# Editing a minibinder against a bacterial tail assembly chaperone

Target, a bacterial tail assembly chaperone: MKATAKLTELMDSMEMQSEDWLYRYDRKTGKVAMVERSTYHAIEAQEDEDLDESDEEVVLARAMVEDAKGRFIDLPDKFDFHEYHQMERFIRTVEDAAVADELWRAIKGKGAFRYFKDVAARHGLLDAWYRFLDEAAKAFVIRWAEFNEVPFEDDTAGRRK

Starting minibinder, 82 residues: GLTPEERRRERNSRKIGLHVMAQVKRLGPGRSEAEHQRLKARAYAAAKEAQPDLFEAALRGNIDVDRMRAAAIEQVRRILAE

Predicted complex (target, then binder):
Amino acid sequence: MKATAKLTELMDSMEMQSEDWLYRYDRKTGKVAMVERSTYHAIEAQEDEDLDESDEEVVLARAMVEDAKGRFIDLPDKFDFHEYHQMERFIRTVEDAAVADELWRAIKGKGAFRYFKDVAARHGLLDAWYRFLDEAAKAFVIRWAEFNEVPFEDDTAGRRK
Amino acid sequence: GLTPEERRRERNSRKIGLHVMAQVKRLGPGRSEAEHQRLKARAYAAAKEAQPDLFEAALRGNIDVDRMRAAAIEQVRRILAE
């Protein structure tokens, strides 16, 4: 029986991204594996003499370095999500043409995300935007899971509201 | 400097903080980074106070992610409802 991922955990991993941490989906456990890049690098470079083998993160990082069979796979990449494209999609759902035009002008040029949010807030659309963005992120994660043959459980009910 | 155990606890505390911050961003979107950091600090402290054994185990490297996320969600919701 294959391990089953939780959609909320996969979606959370996109918000947790940091240069200091390495993230992978672990097919064996159905969970996101998360280790410091410095620990991973030390093991990879065989500079691991000071590492404590009783440390669960060291054990996990070693399993990731030594993985030859695809146990650990890349997570959904926030870069591939294309949030600017999601803004464009959202604007196309706005029925008031004057508001849509204002939002279109806001996303042009530098500072687009900030201006978009300011305009959306002024017109009472900010909650609708965050609901739209959340559903888009969920769909993106589901597509990733289907493409990688990752079984999943949809545990998103009640996550927001 | 820090002993190996102290370095491990510091690392694990940062990992816990990332889990708490994920819930802050999901439950309280649209806030400034400064507001998110304040919510994270409050929620982390409150969750640790509410479930000290869970958080001590996590600092030692035995992280129960599901219980950690649930504890963080509870405290973030409580704080946002104030």

The site on the target combines a hydrophobic patch (Met16, Trp21 and Met34) with acidic residues, including Asp12, Glu36, Asp52, Asp55 and Glu57. The starting binder lays helix 1 across this surface, with further contacts from the following loop and helix 4. All structures and binding outcomes here are computed, not measured.

Each variant is made from, and compared with, the parent sequence, meaning the best design so far. Edits always refer to binder residues.

## 1. Pro29→Leu

Problem: Is Pro29→Leu tolerated without loss of predicted affinity?

Solution: Yes, predicted affinity is about unchanged. Both loop residues rest against target Tyr130, and leucine adds a backbone hydrogen bond to it. Binder Arg26 also gains a hydrogen bond, but salt bridges to target Asp12, Lys31 and Asp52 disappear, so gains and losses may cancel. The parent sequence keeps proline.

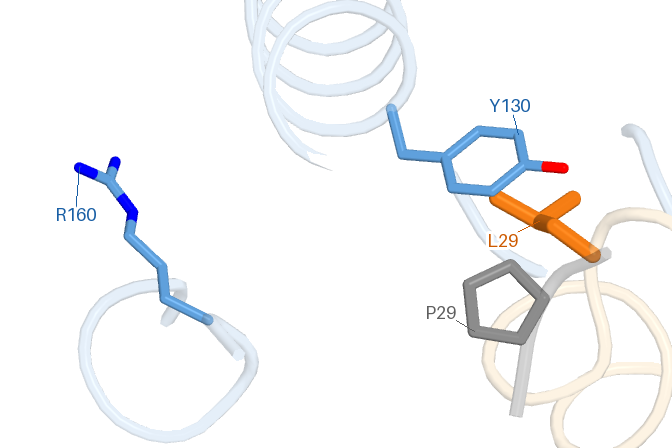
Pro29→Leu near target Tyr130 and Arg160, with the old side chain gray, the new one orange and target residues blue. Each close-up shows one of several predicted models, with close polar atoms joined by dashes; the discussion ignores those that don't recur across predictions.

## 2. Asp66→Gln

Problem: Does Asp66→Gln leave the target bound more firmly in the model than the parent sequence does?

Solution: No, it is predicted to bind about as firmly. On helix 4, Asp66 forms salt bridges with target Lys6 and Lys31, whereas neutral glutamine hydrogen-bonds to target Glu9. That bond and new contacts between helix 1 and target Glu56 may offset the lost charge. The edit is not kept.

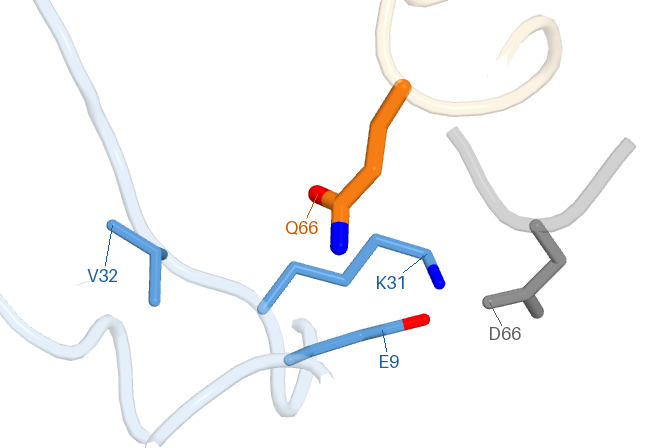
Asp66→Gln near target Glu9, Lys31 and Val32, with the old binder laid onto the new pose.

## 3. Gln23→Lys/Arg26→Asp/Pro29→Phe

Problem: What happens to predicted affinity when Gln23→Lys/Arg26→Asp/Pro29→Phe is introduced?

Solution: Predicted affinity falls sharply, and the binder cannot be placed reliably. In the parent sequence, Gln23 hydrogen-bonds to target Asp12, Arg26 pairs with target Asp134, and Pro29 touches target Tyr130. Aspartate at 26 could repel its acidic neighbours, but the edits cannot be judged separately. All are discarded.

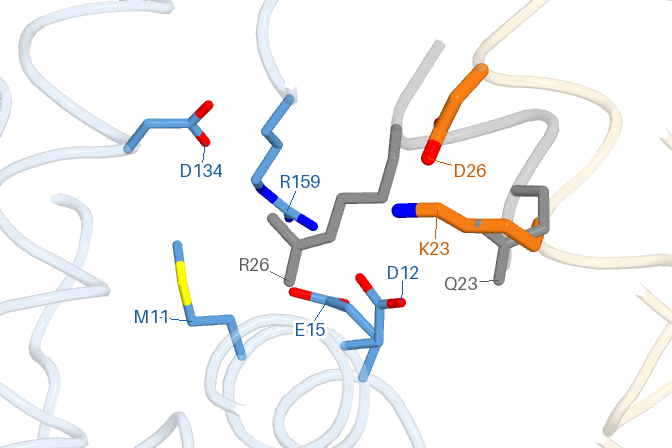
Arg26→Asp and Gln23→Lys near target Asp12, Glu15, Asp134 and Arg159.

## 4. Leu18→Lys

Problem: Is predicted binding increased, decreased or unchanged by Leu18→Lys?

Solution: Predicted binding is greatly decreased. Leu18, on helix 1, lies against target Trp21, and the lysine variant has no dependable bound arrangement. A likely reason is the cost of stripping water from a charged group in the hydrophobic patch. The edit is dropped.

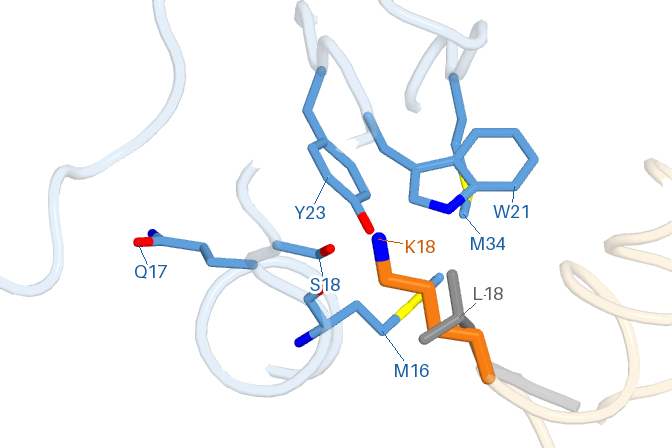
Leu18→Lys near target Met16, Trp21, Tyr23 and Met34, with the variant laid onto the earlier pose.

## 5. Arg14→Val/Leu27→Lys/Arg69→Ile

Problem: Is Arg14→Val/Leu27→Lys/Arg69→Ile tolerated without loss of modelled affinity?

Solution: No, modelled affinity drops. Position 14 trades a salt bridge with target Glu36 for packing against target Trp21 and Met34. Ile69 gives up arginine's bonds to target Thr8 and Asp12, while position 27 stays peripheral. The binder shifts, and its Arg7 picks up salt bridges as Arg8 loses its hold. Lost polar contacts may be responsible, though no edit is isolated. None is kept.

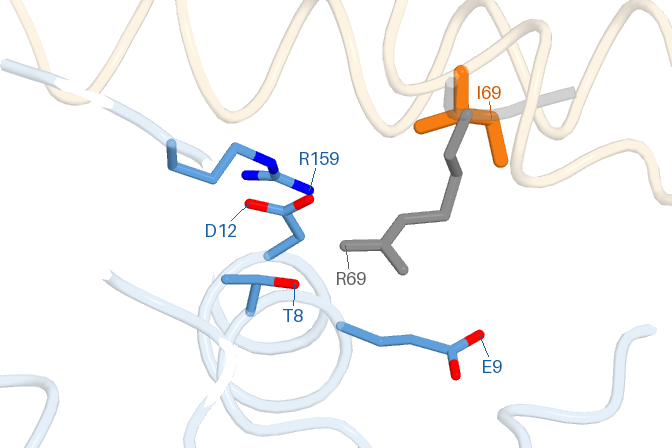
Arg69→Ile near target Thr8, Glu9, Asp12 and Arg159.

## 6. Gly30→Arg

Problem: Is Gly30→Arg expected to leave the target more firmly bound?

Solution: No, it is expected to be bound less firmly. Gly30, in the loop, only grazes target Tyr130. Arginine brings a positive charge close to target Lys78, so repulsion may contribute, as may the loss of glycine's backbone freedom. Glycine stays.

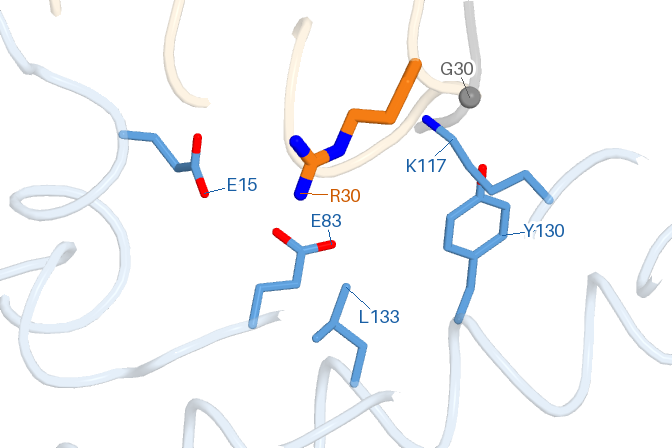
Gly30→Arg near target Glu15, Glu83, Lys117 and Tyr130.

## 7. Arg11→Gln/Leu18→Phe/Asp66→Pro

Problem: What happens to computed affinity with Arg11→Gln/Leu18→Phe/Asp66→Pro?

Solution: Computed affinity falls steeply. The binder shifts, and Phe18 packs broadly, reaching target Met16, Tyr23 and Met34 in place of Trp21. However, Gln11 loses the salt bridges to target Asp55 and Glu57, and Pro66 loses those to target Lys6 and Lys31. The extra packing apparently cannot compensate, although each edit's share is unknown. The variant is set aside.

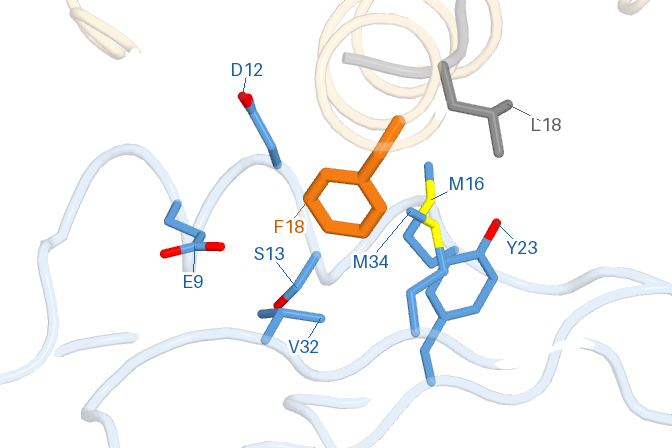
Leu18→Phe among target Asp12, Ser13, Met16, Tyr23, Val32 and Met34.

## 8. Lys15→Ile

Problem: Does Lys15→Ile increase predicted binding, decrease it or leave it unchanged?

Solution: It greatly decreases predicted binding. On helix 1, Lys15 lies along target Trp21 and Met34 while bonding to the Met34 backbone and pairing with target Glu57. Isoleucine preserves only the packing, which suggests that this spot needs lysine's charged tip as well as its hydrocarbon stem. Lysine stays.

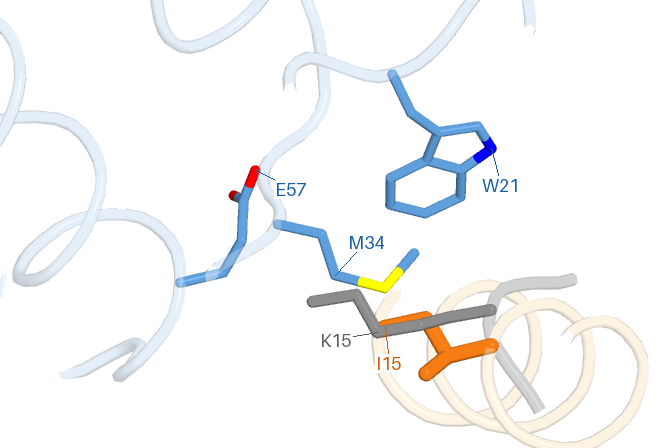
Lys15→Ile beside target Trp21, Met34 and Glu57.

## 9. Arg8→Phe

Problem: Can the binder take Arg8→Phe without losing predicted affinity?

Solution: No, predicted affinity declines. Early in helix 1, Arg8 forms a salt bridge with target Asp52 and leans on target Asp55. Phenylalanine merely brushes the latter, and binder Lys15 loses its hydrogen bond too. This acidic target loop probably suits a positive side chain better than an aromatic ring, and arginine is retained.

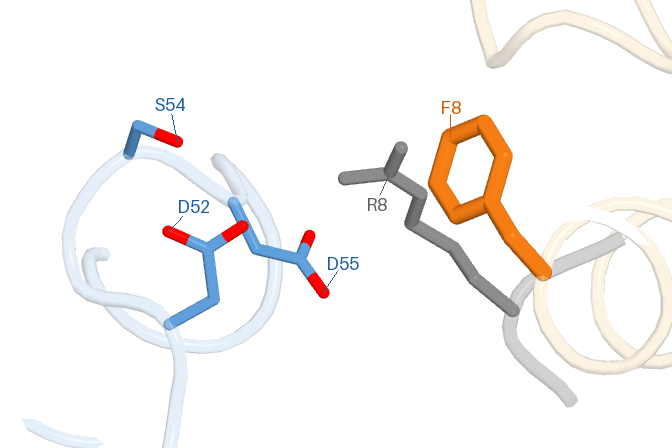
Arg8→Phe near target Asp52, Ser54 and Asp55.

## 10. Arg8→Glu/Asn12→Gln/Arg26→Val

Problem: Is the Arg8→Glu/Asn12→Gln/Arg26→Val variant predicted to hold the target more firmly than the parent sequence?

Solution: No, its predicted hold is much weaker, and no trustworthy complex emerges. Asn12 has no stable contact to lose, but Arg8 and Arg26 pair with target Asp52 and Asp134. Removing these arginines and presenting glutamate to an acidic loop plausibly spoils the charge match. The edits are dropped.

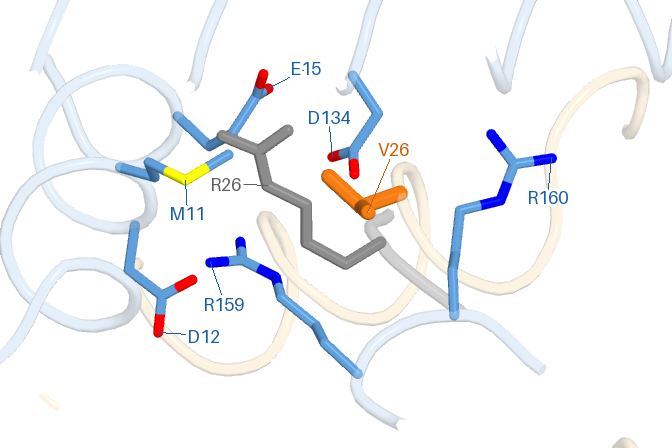
Arg26→Val near target Asp12, Asp134 and Arg159, with the variant laid onto the earlier pose.

## 11. Ala22→Val

Problem: What happens to predicted affinity when Ala22→Val is introduced?

Solution: Predicted affinity rises. Both residues sit on helix 1 against target Asp12 and Met16, and the larger valine probably fills that space more snugly. Elsewhere, binder Arg26 gains a hydrogen bond to the backbone of target Arg159, and binder Asp66 settles against target Lys6 while parting from target Lys31. This variant becomes the parent sequence.

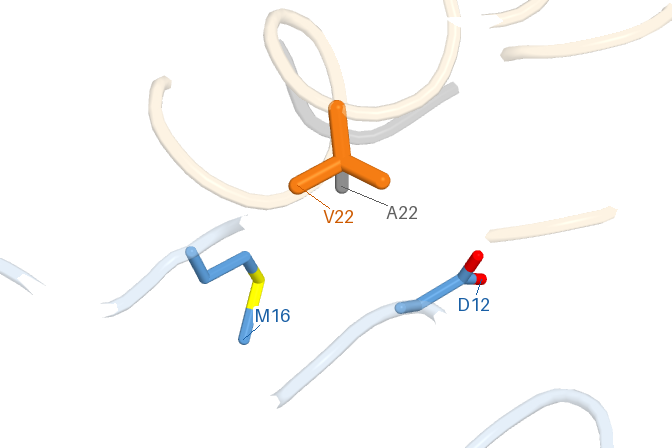
Ala22→Val beside target Asp12 and Met16.

## 12. Arg11→Asn/Arg14→Leu/Pro29→Ile

Problem: Is modelled binding increased, decreased or unchanged by Arg11→Asn/Arg14→Leu/Pro29→Ile?

Solution: Modelled binding is greatly decreased, and the binder's position becomes uncertain. In the parent sequence, Arg11 pairs with target Asp55, Glu56 and Glu57, and Arg14 with target Glu36. Since position 29 tolerates leucine against target Tyr130, the missing arginines seem a likelier cause than isoleucine, though this is unproven. Nothing is carried forward.

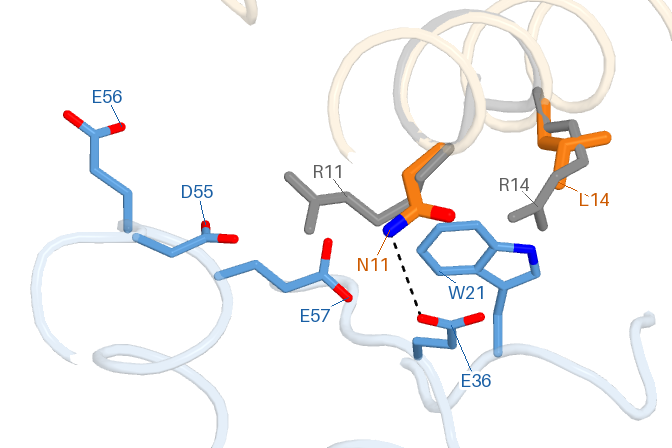
Arg11→Asn and Arg14→Leu near target Trp21, Glu36, Asp55, Glu56 and Glu57.

## 13. Arg60→Asn

Problem: Is Arg60→Asn tolerated without loss of computed affinity?

Solution: Yes, computed affinity is about the same. From helix 3, either residue only skims target Glu56, so this charge seems to matter little. The salt bridge between binder Arg8 and target Asp52 lapses without evident cost. The edit is not adopted.

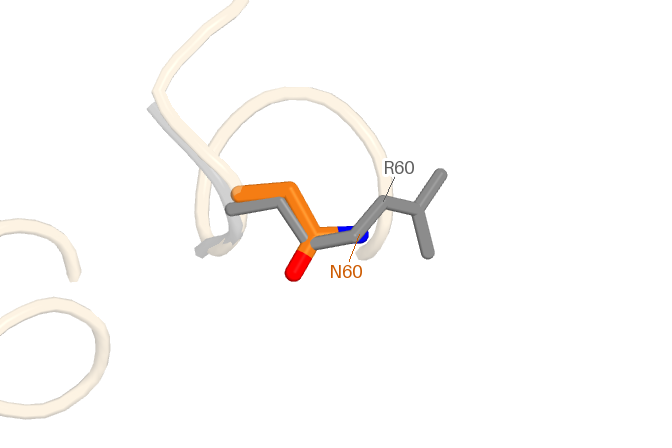
Arg60→Asn, with no target residue close enough to be drawn.

## 14. Gly30→Gln

Problem: Does Gly30→Gln leave the target more firmly bound in the model?

Solution: No, the modelled hold is less firm. Where glycine hardly reaches the target, glutamine touches target Arg114 and hydrogen-bonds to target Lys117. These added contacts do not explain the decline. As arginine also fares worse here, the loop may need a backbone shape that favors glycine, which is retained.

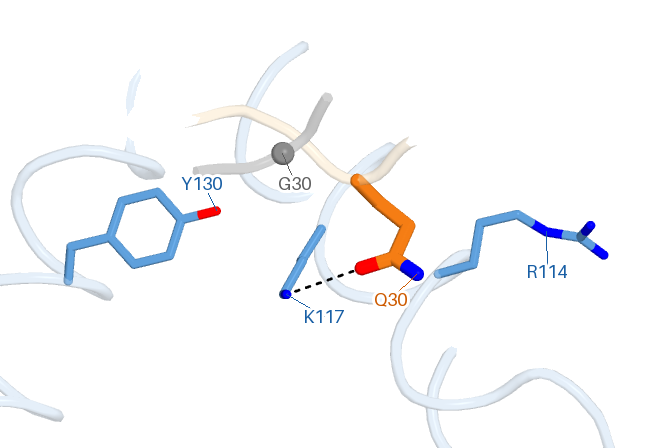
Gly30→Gln near target Arg114, Lys117 and Tyr130.

## 15. Asp66→Leu

Problem: How does predicted affinity respond to Asp66→Leu?

Solution: Predicted affinity falls. Leucine still rests against target Lys6 but cannot form aspartate's salt bridge with it. Given that glutamine is tolerated in the earlier parent sequence, the position appears to need a polar group, though not necessarily a charge. The edit is discarded.

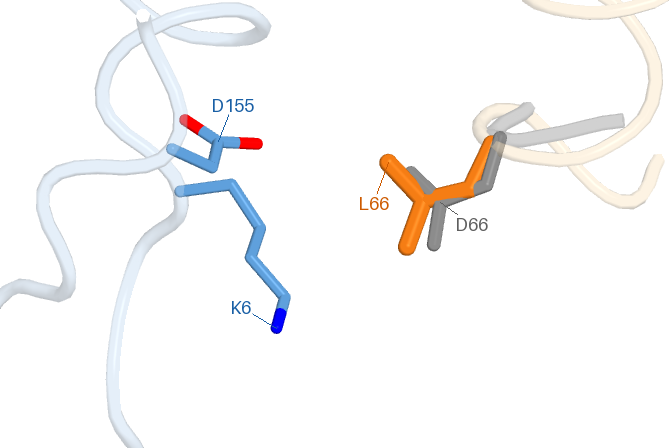
Asp66→Leu near target Lys6 and Asp155.

## 16. Leu18→Pro/Lys40→Ala/Asp66→Glu

Problem: Is predicted binding increased, decreased or unchanged by Leu18→Pro/Lys40→Ala/Asp66→Glu?

Solution: Predicted binding is increased. Leu18 contacts target Trp21 and Met34, whereas Pro18 contacts target Met16 and Met34. Proline usually strains a helix, but its compact nonpolar ring may suit this patch. Glu66 keeps the salt bridge to target Lys6, and position 40, on helix 2, has no lasting target contact either way. Binder Arg69 loses its hydrogen bond to target Thr8. No single edit can take the credit, and all three enter the parent sequence.

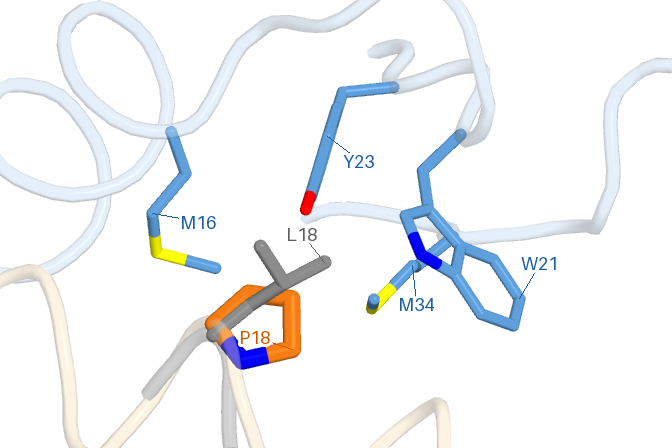
Leu18→Pro near target Met16, Trp21, Tyr23 and Met34.

## 17. Glu10→Lys/Ala41→Gly/Asp53→Glu

Problem: Is Glu10→Lys/Ala41→Gly/Asp53→Glu tolerated without loss of predicted affinity?

Solution: No, predicted affinity drops. These positions, on helices 1, 2 and 3, make no consistent target contact before or after, so contacts offer no explanation. An effect on the binder's own fold, such as glycine loosening helix 2, is possible. The edits are not kept.

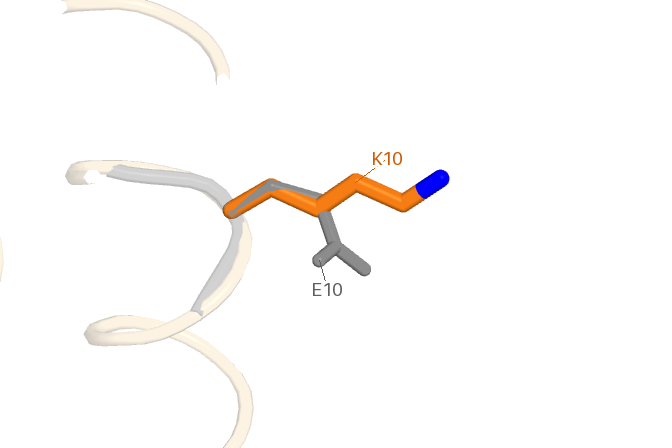
Glu10→Lys, with no target residue near enough to be drawn.

## 18. Arg69→Pro

Problem: Is Arg69→Pro expected to leave the target bound more firmly than the parent sequence does?

Solution: No, expected binding is far weaker, and the model finds no convincing placement. In this parent sequence Arg69 only brushes target Thr8, Asp12 and Asp155, so lost contacts seem too small a cause. Proline may instead distort helix 4, which also carries Glu66. Arginine stays.

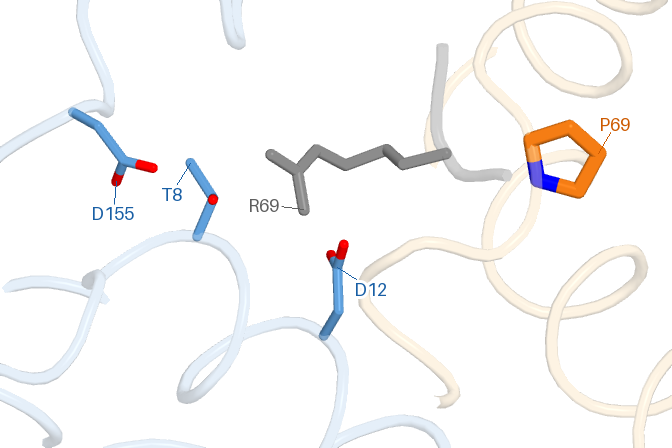
Arg69→Pro near target Thr8, Asp12 and Asp155, with the variant laid onto the earlier pose.

## The final design and what the target wants

The best design carries Leu18→Pro/Ala22→Val/Lys40→Ala/Asp66→Glu. It has a confidently modelled interface and is predicted to bind far better than the starting design.

Final sequence: GLTPEERRRERNSRKIGPHVMVQVKRLGPGRSEAEHQRLAARAYAAAKEAQPDLFEAALRGNIDVERMRAAAIEQVRRILAE

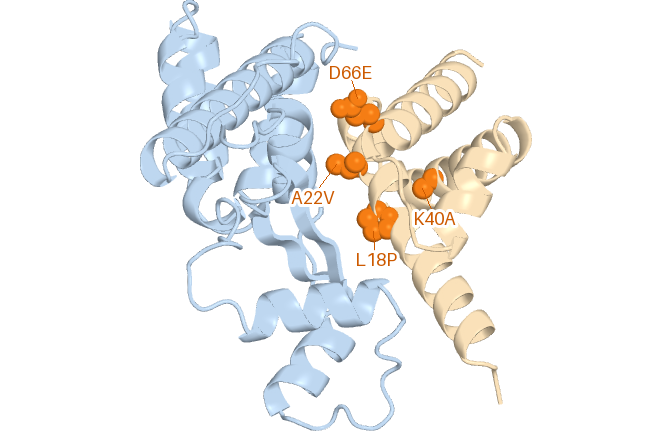
The whole final complex, with the target pale blue, the binder pale orange and the side chains that differ from the start as orange spheres.

The predictions favor an interface carried by binder helix 1, with positive side chains facing the target's acids: Arg8 at target Asp52, Arg11 at target Asp55, Arg14 at target Glu36 and Lys15 at target Glu57. Single edits support Arg8 and especially Lys15, while the evidence for Arg11 and Arg14 comes from combined edits.

Further along the helix, they favor compact nonpolar residues near target Met16: valine at 22, and leucine or proline at 18, with proline tested only alongside other edits. The best design also retains Gln23, bonded to target Asp12, and Arg26, bonded to the backbone of target Arg159. Beyond helix 1, the predictions favor glycine at 30 and an acidic or other polar side chain at 66, while positions 29 and 60 allow some change.

They disfavor lysine in the hydrophobic patch at 18, hydrophobic replacements for the charged residues at 8, 15 and 66, and proline at 69. Added contacts alone do not ensure better predicted binding, particularly when they come at the expense of charge pairing or a loop glycine.